A binder for this HTH lysR-type domain-containing protein from Actinomycetes had to cover a surface of mixed chemistry. Much of the site consisted of nonpolar helical side chains, which favor burial away from water, but among them lay glutamates, whose charges are costly to bury without a partner.

The target sequence was: MSLTALRVFRAVAEQGTFTTAAASLGYTQSAVSRQIAAIERVAGAELLERRRDGVRLTAAGRVVMRCAAVVLDEIDATARELSGLPGEAGTVRLG

The starting design, a 76-residue minibinder with two helices joined by a loop, was: MSERSERSEEREMKIEIKFQAELLEAVEEELEELANRSKNPSAREVIASLYERIVSAFKRMRRANRGDDRRRRRRR

All structures and binding outcomes here were predicted by computation, and none was measured. Each variant made several changes to the current lead, meaning the best binder design up to that point.

The first variant changed Arg4 to Glu, Ser38 to Tyr, Asn40 to Ser and Val46 to Arg. Arg4 lay off the interface, loop residues Ser38 and Asn40 contacted target Glu88, and Val46, in the second helix, rested against target Glu81 and Leu82. The result was a better predicted binder and became the current lead. Arg46 formed a salt bridge with target Glu81, and Tyr38 lay against target Leu82 and Glu88, while Ser40 made only faint contact. Charge pairing and the broad aromatic ring may both have helped, though neither was tested alone.

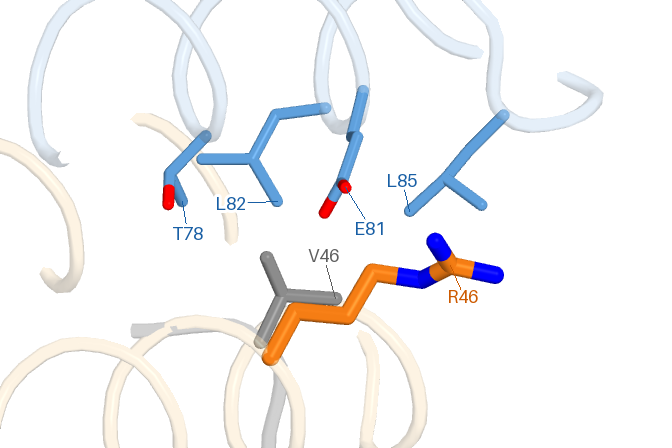
Val46 to Arg is shown with target Glu81, Leu82 and Leu85, the old side chain in gray, the new in orange and target residues in blue. Dashes in these pictures mark polar contacts in a single prediction; the text counts only contacts that most of the models share.

Next came Phe19 to Ile, Glu22 to Ala and Glu30 to Val, all in the first helix. Phe19 had filled a patch including target Met1, Leu6, Ile39, Val42, Val64 and Cys67. Glu22 had touched target Val42, and Glu30 target Leu3 and Ile75. This variant was superior by the score, and its changes were carried forward into the current lead. Ile19 kept target Met1, Val42, Val64 and Cys67, Ala22 only grazed the surface, and Val30 retained the glutamate's partners. Removing carboxylates from nonpolar surroundings plausibly mattered more than the extent of contact.

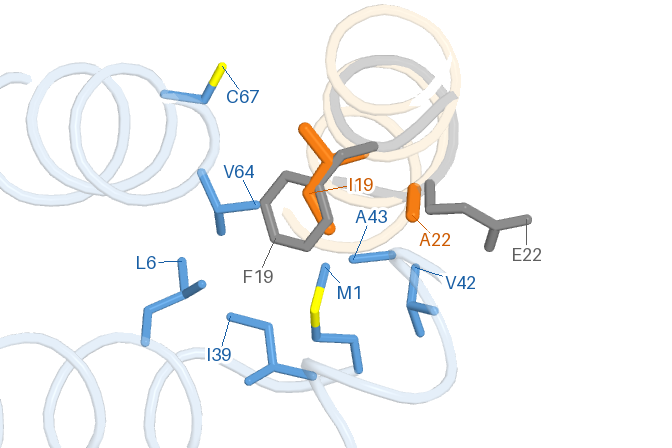
Phe19 to Ile and Glu22 to Ala are shown with target Met1, Val42, Val64 and Cys67.

The third variant combined Ala26 to Val, Ser42 to Glu, Arg46 to Leu and Ile54 to Val. On the target, Ala26 had grazed Met1, Ser42 had touched Leu85, Arg46 had paired with Glu81, and Ile54 had met Val71 and Glu74. The set was predicted to be neutral and was not kept. Val26 reached target Met1, Ser2 and Leu3, Leu46 exchanged the salt bridge for nonpolar contact, and Val54 lost target Val71. Gains and losses may have cancelled.

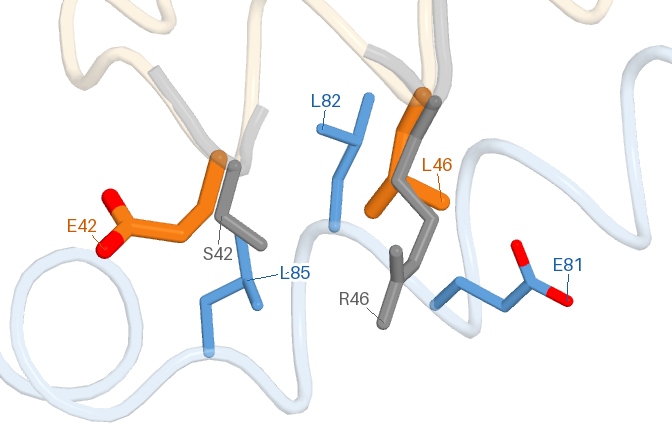
Arg46 to Leu and Ser42 to Glu appear beside target Glu81, Leu82 and Leu85.

Glu12 to Met, Gln20 to Met, Val27 to Gly and Arg37 to Thr followed. The old residues had touched target Val63, Cys67, Val71 and, faintly, Val92, respectively. The variant was expected to be a much weaker binder. Met12 added target Ala59 and Ala60, but Gly27 had no stable contact. Glycine both removes a side chain and destabilizes helices, making it the likeliest cause.

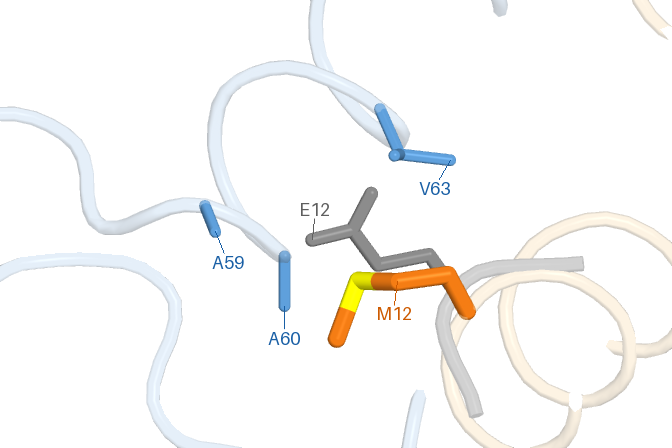
Glu12 to Met is shown with target Ala59, Ala60 and Val63.

Another variant changed Ile15 to Leu, Ile54 to His and Ala57 to Phe. Ile15 had skimmed the target around Ala60, Ile54 had covered target Val71 and Glu74, and Ala57 had faced target Val70. These changes were predicted to be strongly deleterious. Leu15 made firmer contact and His54 hydrogen-bonded to target Glu74, but Phe57 found no steady partner, and binder Val27 lost target Val71. The rings may have fitted poorly enough to disturb neighboring packing.

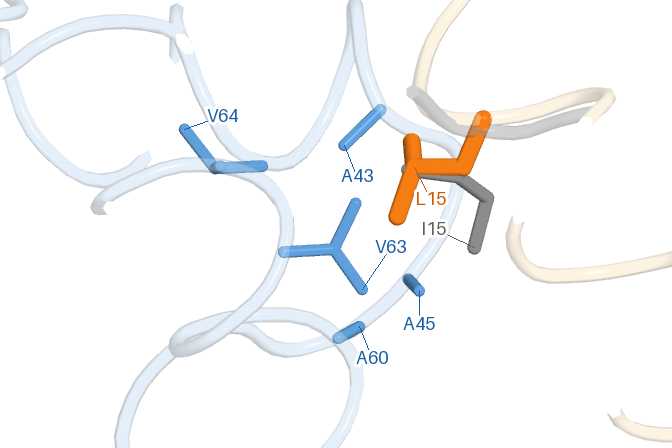
Ile15 to Leu is shown with target Ala43, Ala60 and Val63.

Ile15 to Gln was then joined by Tyr38 to Lys, Ser40 to Arg and Ala57 to Glu. In the current lead, Tyr38 covered target Leu82, Glu88 and Val92, and Ser40 hydrogen-bonded to that glutamate. This was a far poorer predicted binder. Neither Lys38 nor Arg40 held on to the target, and Glu57 set a charge against target Val70. Nearby opposite charges apparently could not replace a fitted loop.

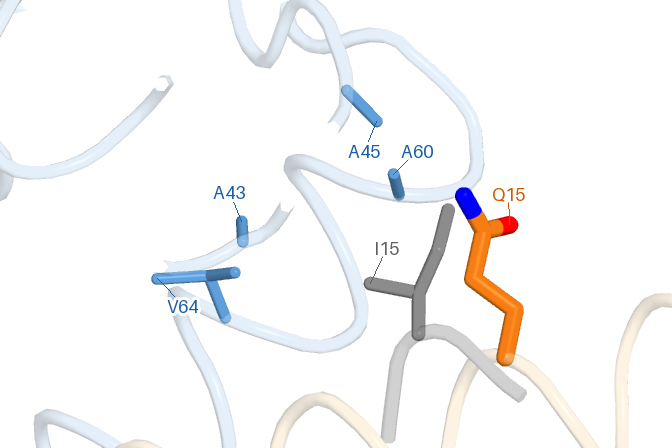
Ile15 to Gln appears with target Ala45, Ala60 and Val64.

The seventh variant carried Leu23 to Phe, Ala26 to Val, Val30 to Phe and Arg46 to Glu. Leu23 had nestled among target Met1, Leu6, Cys67 and Val71, Val30 against target Leu3 and Ile75, and Arg46 beside target Glu81. It was level with the current lead by the score. Phe23 added target Val64 and Ala68, and Phe30 added target Leu94, but Glu46 sat near the like charge of target Glu81. Repulsion may have offset the extra burial.

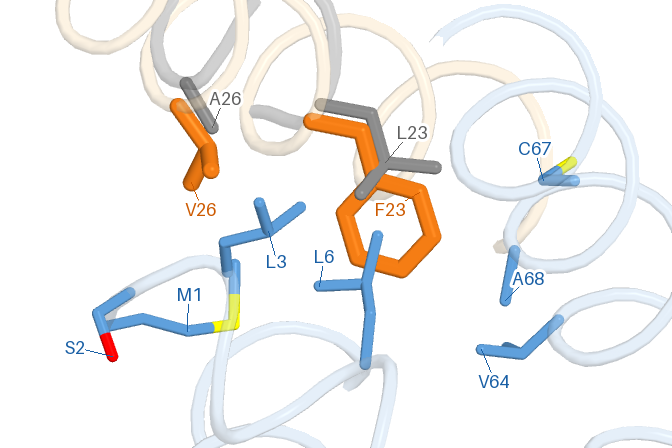
Leu23 to Phe and Ala26 to Val are shown with target Met1, Leu3, Leu6 and Cys67.

Glu12 to Leu, Ile19 to Leu, Leu23 to Val and Leu50 to Tyr came together. The first-helix residues had lined the target patch around Val63 and Cys67, while Leu50 had lain on target Glu74, Ile75 and Thr78. The variant was markedly inferior by the score. Val23 lost target Met1 and Cys67. Tyr50 hydrogen-bonded to the backbone of target Val71, but both it and binder Arg53 lost their contact with target Thr78, suggesting that tyrosine was too long there.

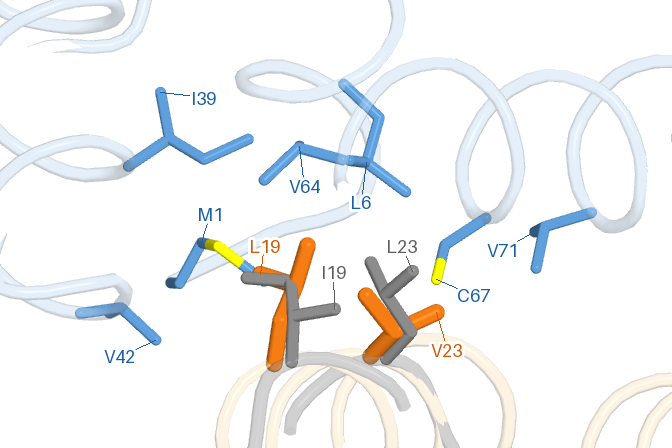
Ile19 to Leu and Leu23 to Val are shown with target Met1, Leu6, Cys67 and Val71.

The next set was Ala22 to Val, Arg37 to Gln, Tyr38 to Arg and Ser42 to Tyr. Ala22 and Arg37 had made only light contact, whereas Tyr38 had spanned target Leu82, Glu88 and Val92, and Ser42 had met target Leu85. A weaker binder was expected. Arg38 formed a salt bridge with target Glu88 but gave up the ring's nonpolar partners, and binder Leu34 lost target Leu82. The ion pair was probably a poor exchange for that packing.

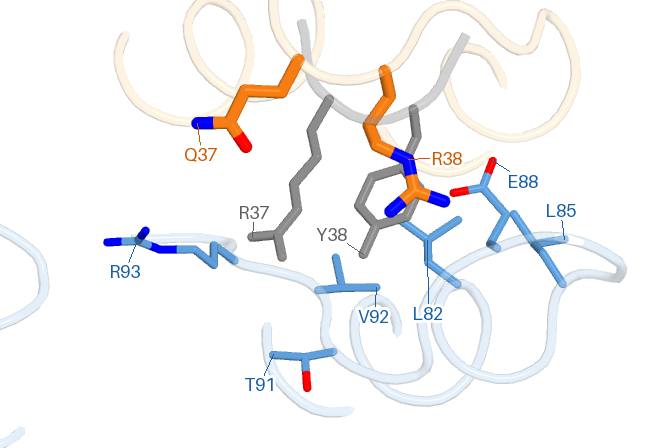
Tyr38 to Arg and Arg37 to Gln appear with target Leu82, Glu88 and Val92.

The tenth variant changed Glu12 to Ile, Glu16 to Leu, Lys18 to Val and Met61 to Gln. Both glutamates had touched target Val63, Lys18 had brushed target Val42, and Met61 had rested on target Arg66 and Cys67. The predicted effect was neutral. Ile12 gained target Ala59 and Ala60, and Gln61 hydrogen-bonded to the backbone of target Arg66. This end of the interface seemed to accept either polar or nonpolar side chains.

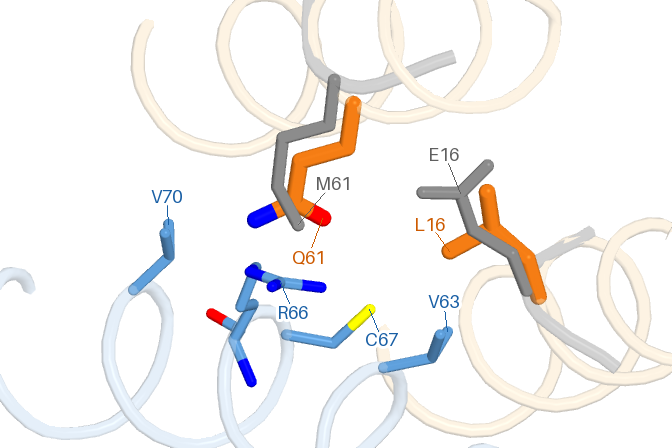
Met61 to Gln and Glu16 to Leu are shown with target Val63, Arg66 and Cys67.

Gln20 to Glu, Leu23 to Arg and Tyr38 to Arg replaced two neighbors of target Cys67 and the ring on target Leu82. The combination was predicted to be severely deleterious. The binder could not be placed reliably, so no new contacts could be read. Forcing arginine into the nonpolar surroundings of position 23 was a plausible cause.

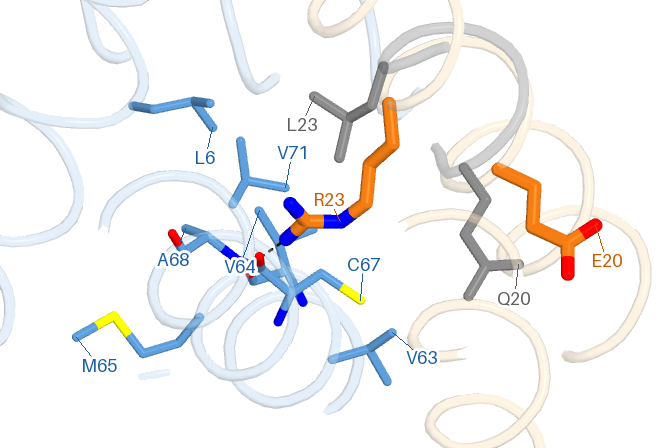
Leu23 to Arg and Gln20 to Glu are shown with target Leu6, Cys67 and Val71.

Ile15 to Phe, Ser42 to Thr, Ala43 to Trp and Ala57 to Met followed. Binder Ile15 and Ala43 had made glancing contacts, while Ser42 had touched target Leu85 and Ala57 target Val70. The variant was a poorer predicted binder. Phe15 settled around target Ala60 and Trp43 reached target Leu82, but binder Ile19 lost target Val42 and binder Ile47 lost target Leu82. The larger side chains may have displaced their neighbors.

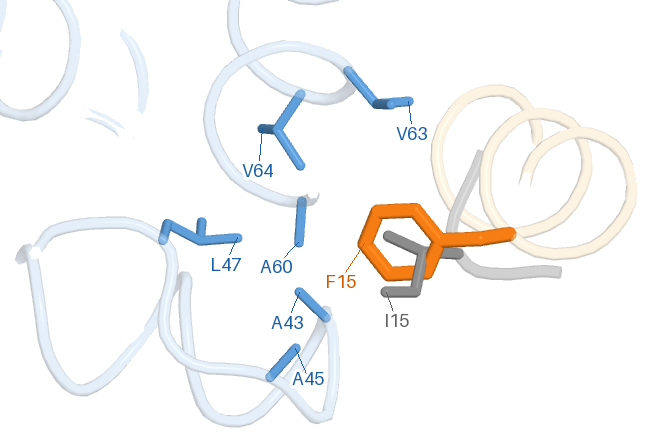
Ile15 to Phe appears with target Ala43, Ala60, Val63 and Val64.

Another variant combined Glu12 to Asp, Ala26 to Val, Arg53 to Ile and Phe58 to Met. Arg53 had made a salt bridge to target Glu74 and a hydrogen bond to target Thr78, and Phe58 had covered target Cys67, Val70 and Val71. It was a comparable predicted binder. Ile53 lost the polar bonds and Met58 scarcely reached the target. Val26 gained contact, however, and binder Arg46 took up a hydrogen bond to target Thr78, perhaps compensating.

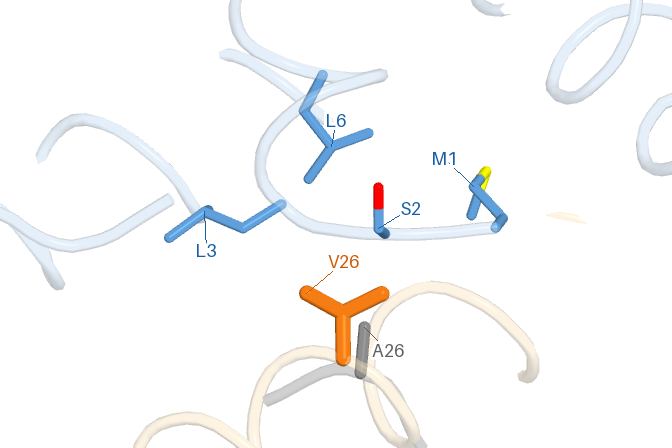
Ala26 to Val is shown with target Met1, Ser2 and Leu3.

Leu23 to Val returned with Ala26 to Leu, Ala57 to Ile and Asn65 to Ser. Leu23 and, faintly, Ala26 had shared target Met1, Ala57 had faced target Val70, and Asn65 had no partner. The score was essentially unchanged. Val23 again lost target Met1 and Cys67, but Leu26 now covered target Met1, Ser2 and Leu6. A larger residue one helical turn away may have filled the vacancy.

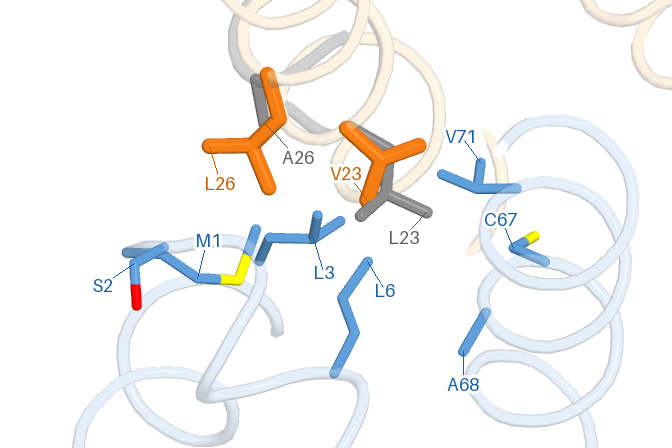
Leu23 to Val and Ala26 to Leu are shown with target Met1, Ser2, Leu6 and Val71.

The fifteenth variant changed Arg11 to Phe, Glu16 to Leu, Ala43 to Gly and Met61 to Gln. Of the old residues, only Glu16 and Met61 had firm contacts, around target Val63 and Arg66. The changes were predicted to be neutral. Phe11 reached target Ala60 and Gln61 repeated its backbone hydrogen bond, again suggesting little reward for additions at this edge.

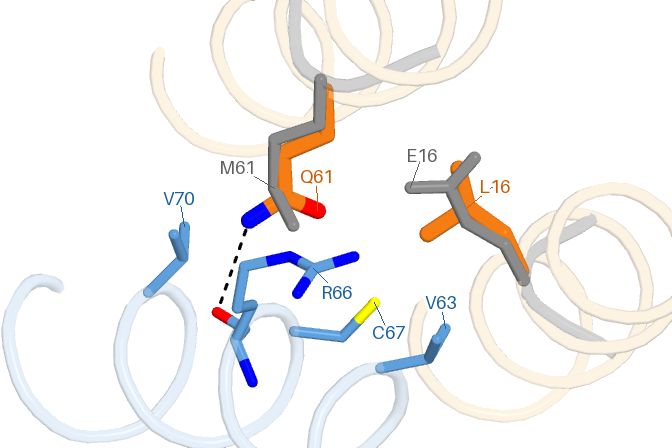
Met61 to Gln and Glu16 to Leu appear beside target Val63, Arg66 and Cys67.

Ile19 to Asn, Arg37 to Leu and Met61 to Gln came next. Ile19 had sat among target Met1, Val42, Val64 and Cys67, with Arg37 near target Val92 and Met61 on target Arg66. The variant was expected to be a far weaker binder. Asn19 touched only target Ala43 and Val64. Since Gln61 had been tolerated before and Leu37 remained peripheral, the polar amide in a nonpolar patch was the main suspect.

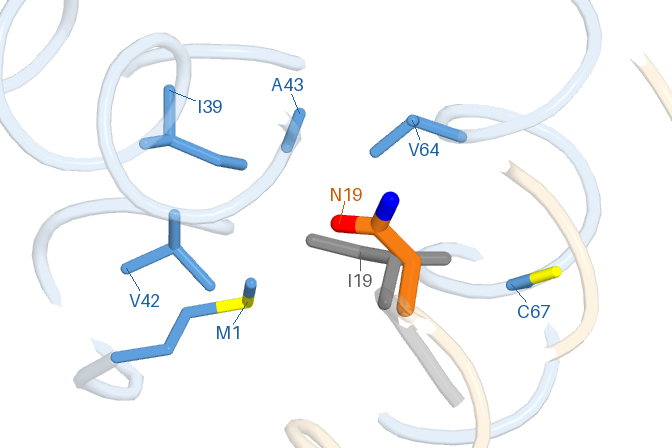
Ile19 to Asn is shown with target Met1, Val42, Ala43, Val64 and Cys67.

Glu12 to Val, Leu23 to Phe, Leu50 to Gln and Ile54 to Arg altered contacts with target Val63, Leu6, Ile75 and Val71, respectively. The result was greatly inferior by the score, and no dependable binding arrangement emerged. Phe23 and nonpolar residues at position 12 had appeared in neutral variants, so suspicion fell on the polar replacements at 50 and 54.

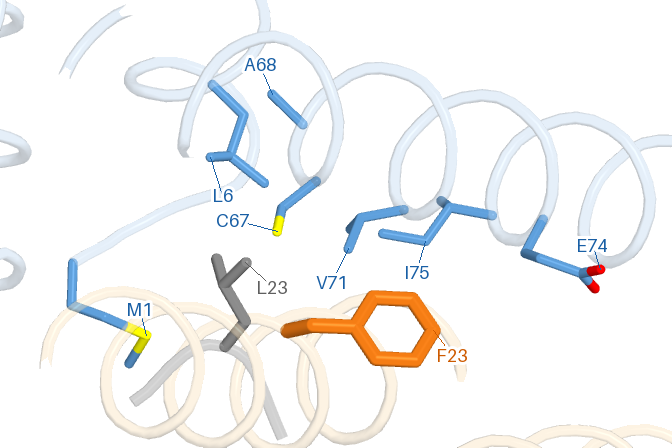
Leu23 to Phe is shown with target Met1, Leu6, Cys67 and Val71.

Ser5 to Arg, Lys18 to Arg and Lys39 to Pro involved residues with no steady partners beyond Lys18's light touch on target Val42 and Ala43. Binding was expected to be similar. Arg18 leaned on target Ala43 and Pro39 grazed target Glu88, contacts probably too marginal to matter.

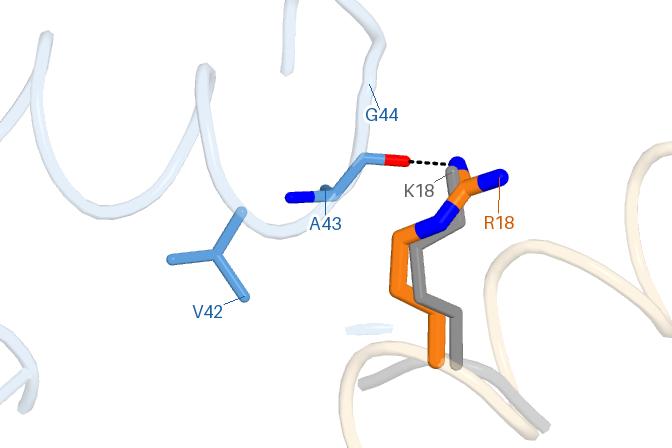
Lys18 to Arg appears with target Val42, Ala43 and Gly44.

Ala22 to Leu was combined with Leu23 to Trp and Phe58 to Leu. Ala22 had skimmed target Met1 and Val42, while Leu23 and Phe58 had both contacted target Cys67 and Val71. This was a much poorer predicted binder. Trp23 reached target Val64 and Ala68, but binder positions 23, 27 and 58 all lost target Val71. The bulky indole may have wedged the helices apart.

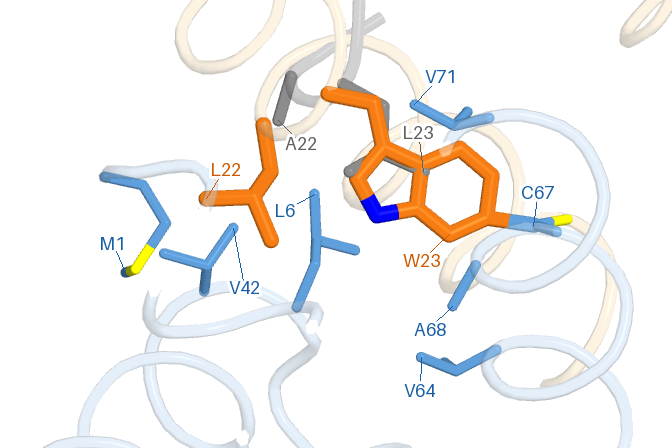
Leu23 to Trp and Ala22 to Leu are shown with target Met1, Val42, Cys67 and Val71.

The best design overall was therefore the second variant, a better predicted binder than the start, with a confidently modelled interface. It carried Arg4 to Glu, Phe19 to Ile, Glu22 to Ala, Glu30 to Val, Ser38 to Tyr, Asn40 to Ser and Val46 to Arg.

Its sequence was: MSEESERSEEREMKIEIKIQAALLEAVEEVLEELANRYKSPSARERIASLYERIVSAFKRMRRANRGDDRRRRRRR

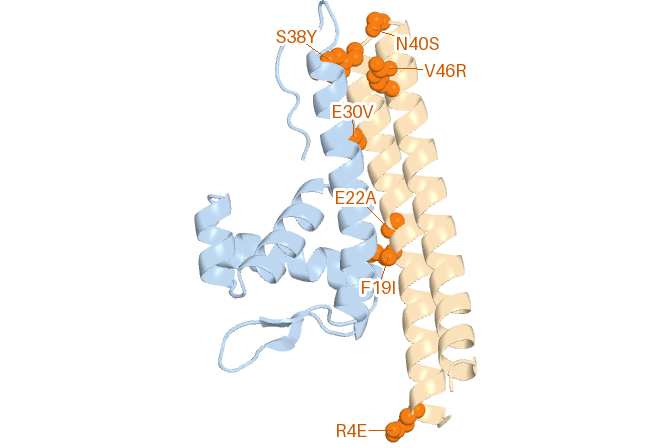
The final complex is shown with the target in pale blue, the binder in pale orange and side chains differing from the start as orange spheres.

Although no change was tested alone, the predictions favored a core of medium-sized nonpolar side chains at binder positions 19, 23, 27, 30, 50 and 54, covering target Met1, Leu6, Cys67, Val71 and Ile75. They also favored tyrosine at 38, lying across target Leu82, Glu88 and Val92. Binder Arg46 and Arg53 suited the target's glutamates and Phe58 extended the core, but each could be replaced when contacts grew elsewhere. Extra nonpolar contact at the edges brought no predicted gain. The predictions argued against polar or charged residues in the core, glycine at 27, oversized rings such as tryptophan at 23 or tyrosine at 50, and trading the loop's aromatic packing for a positive charge.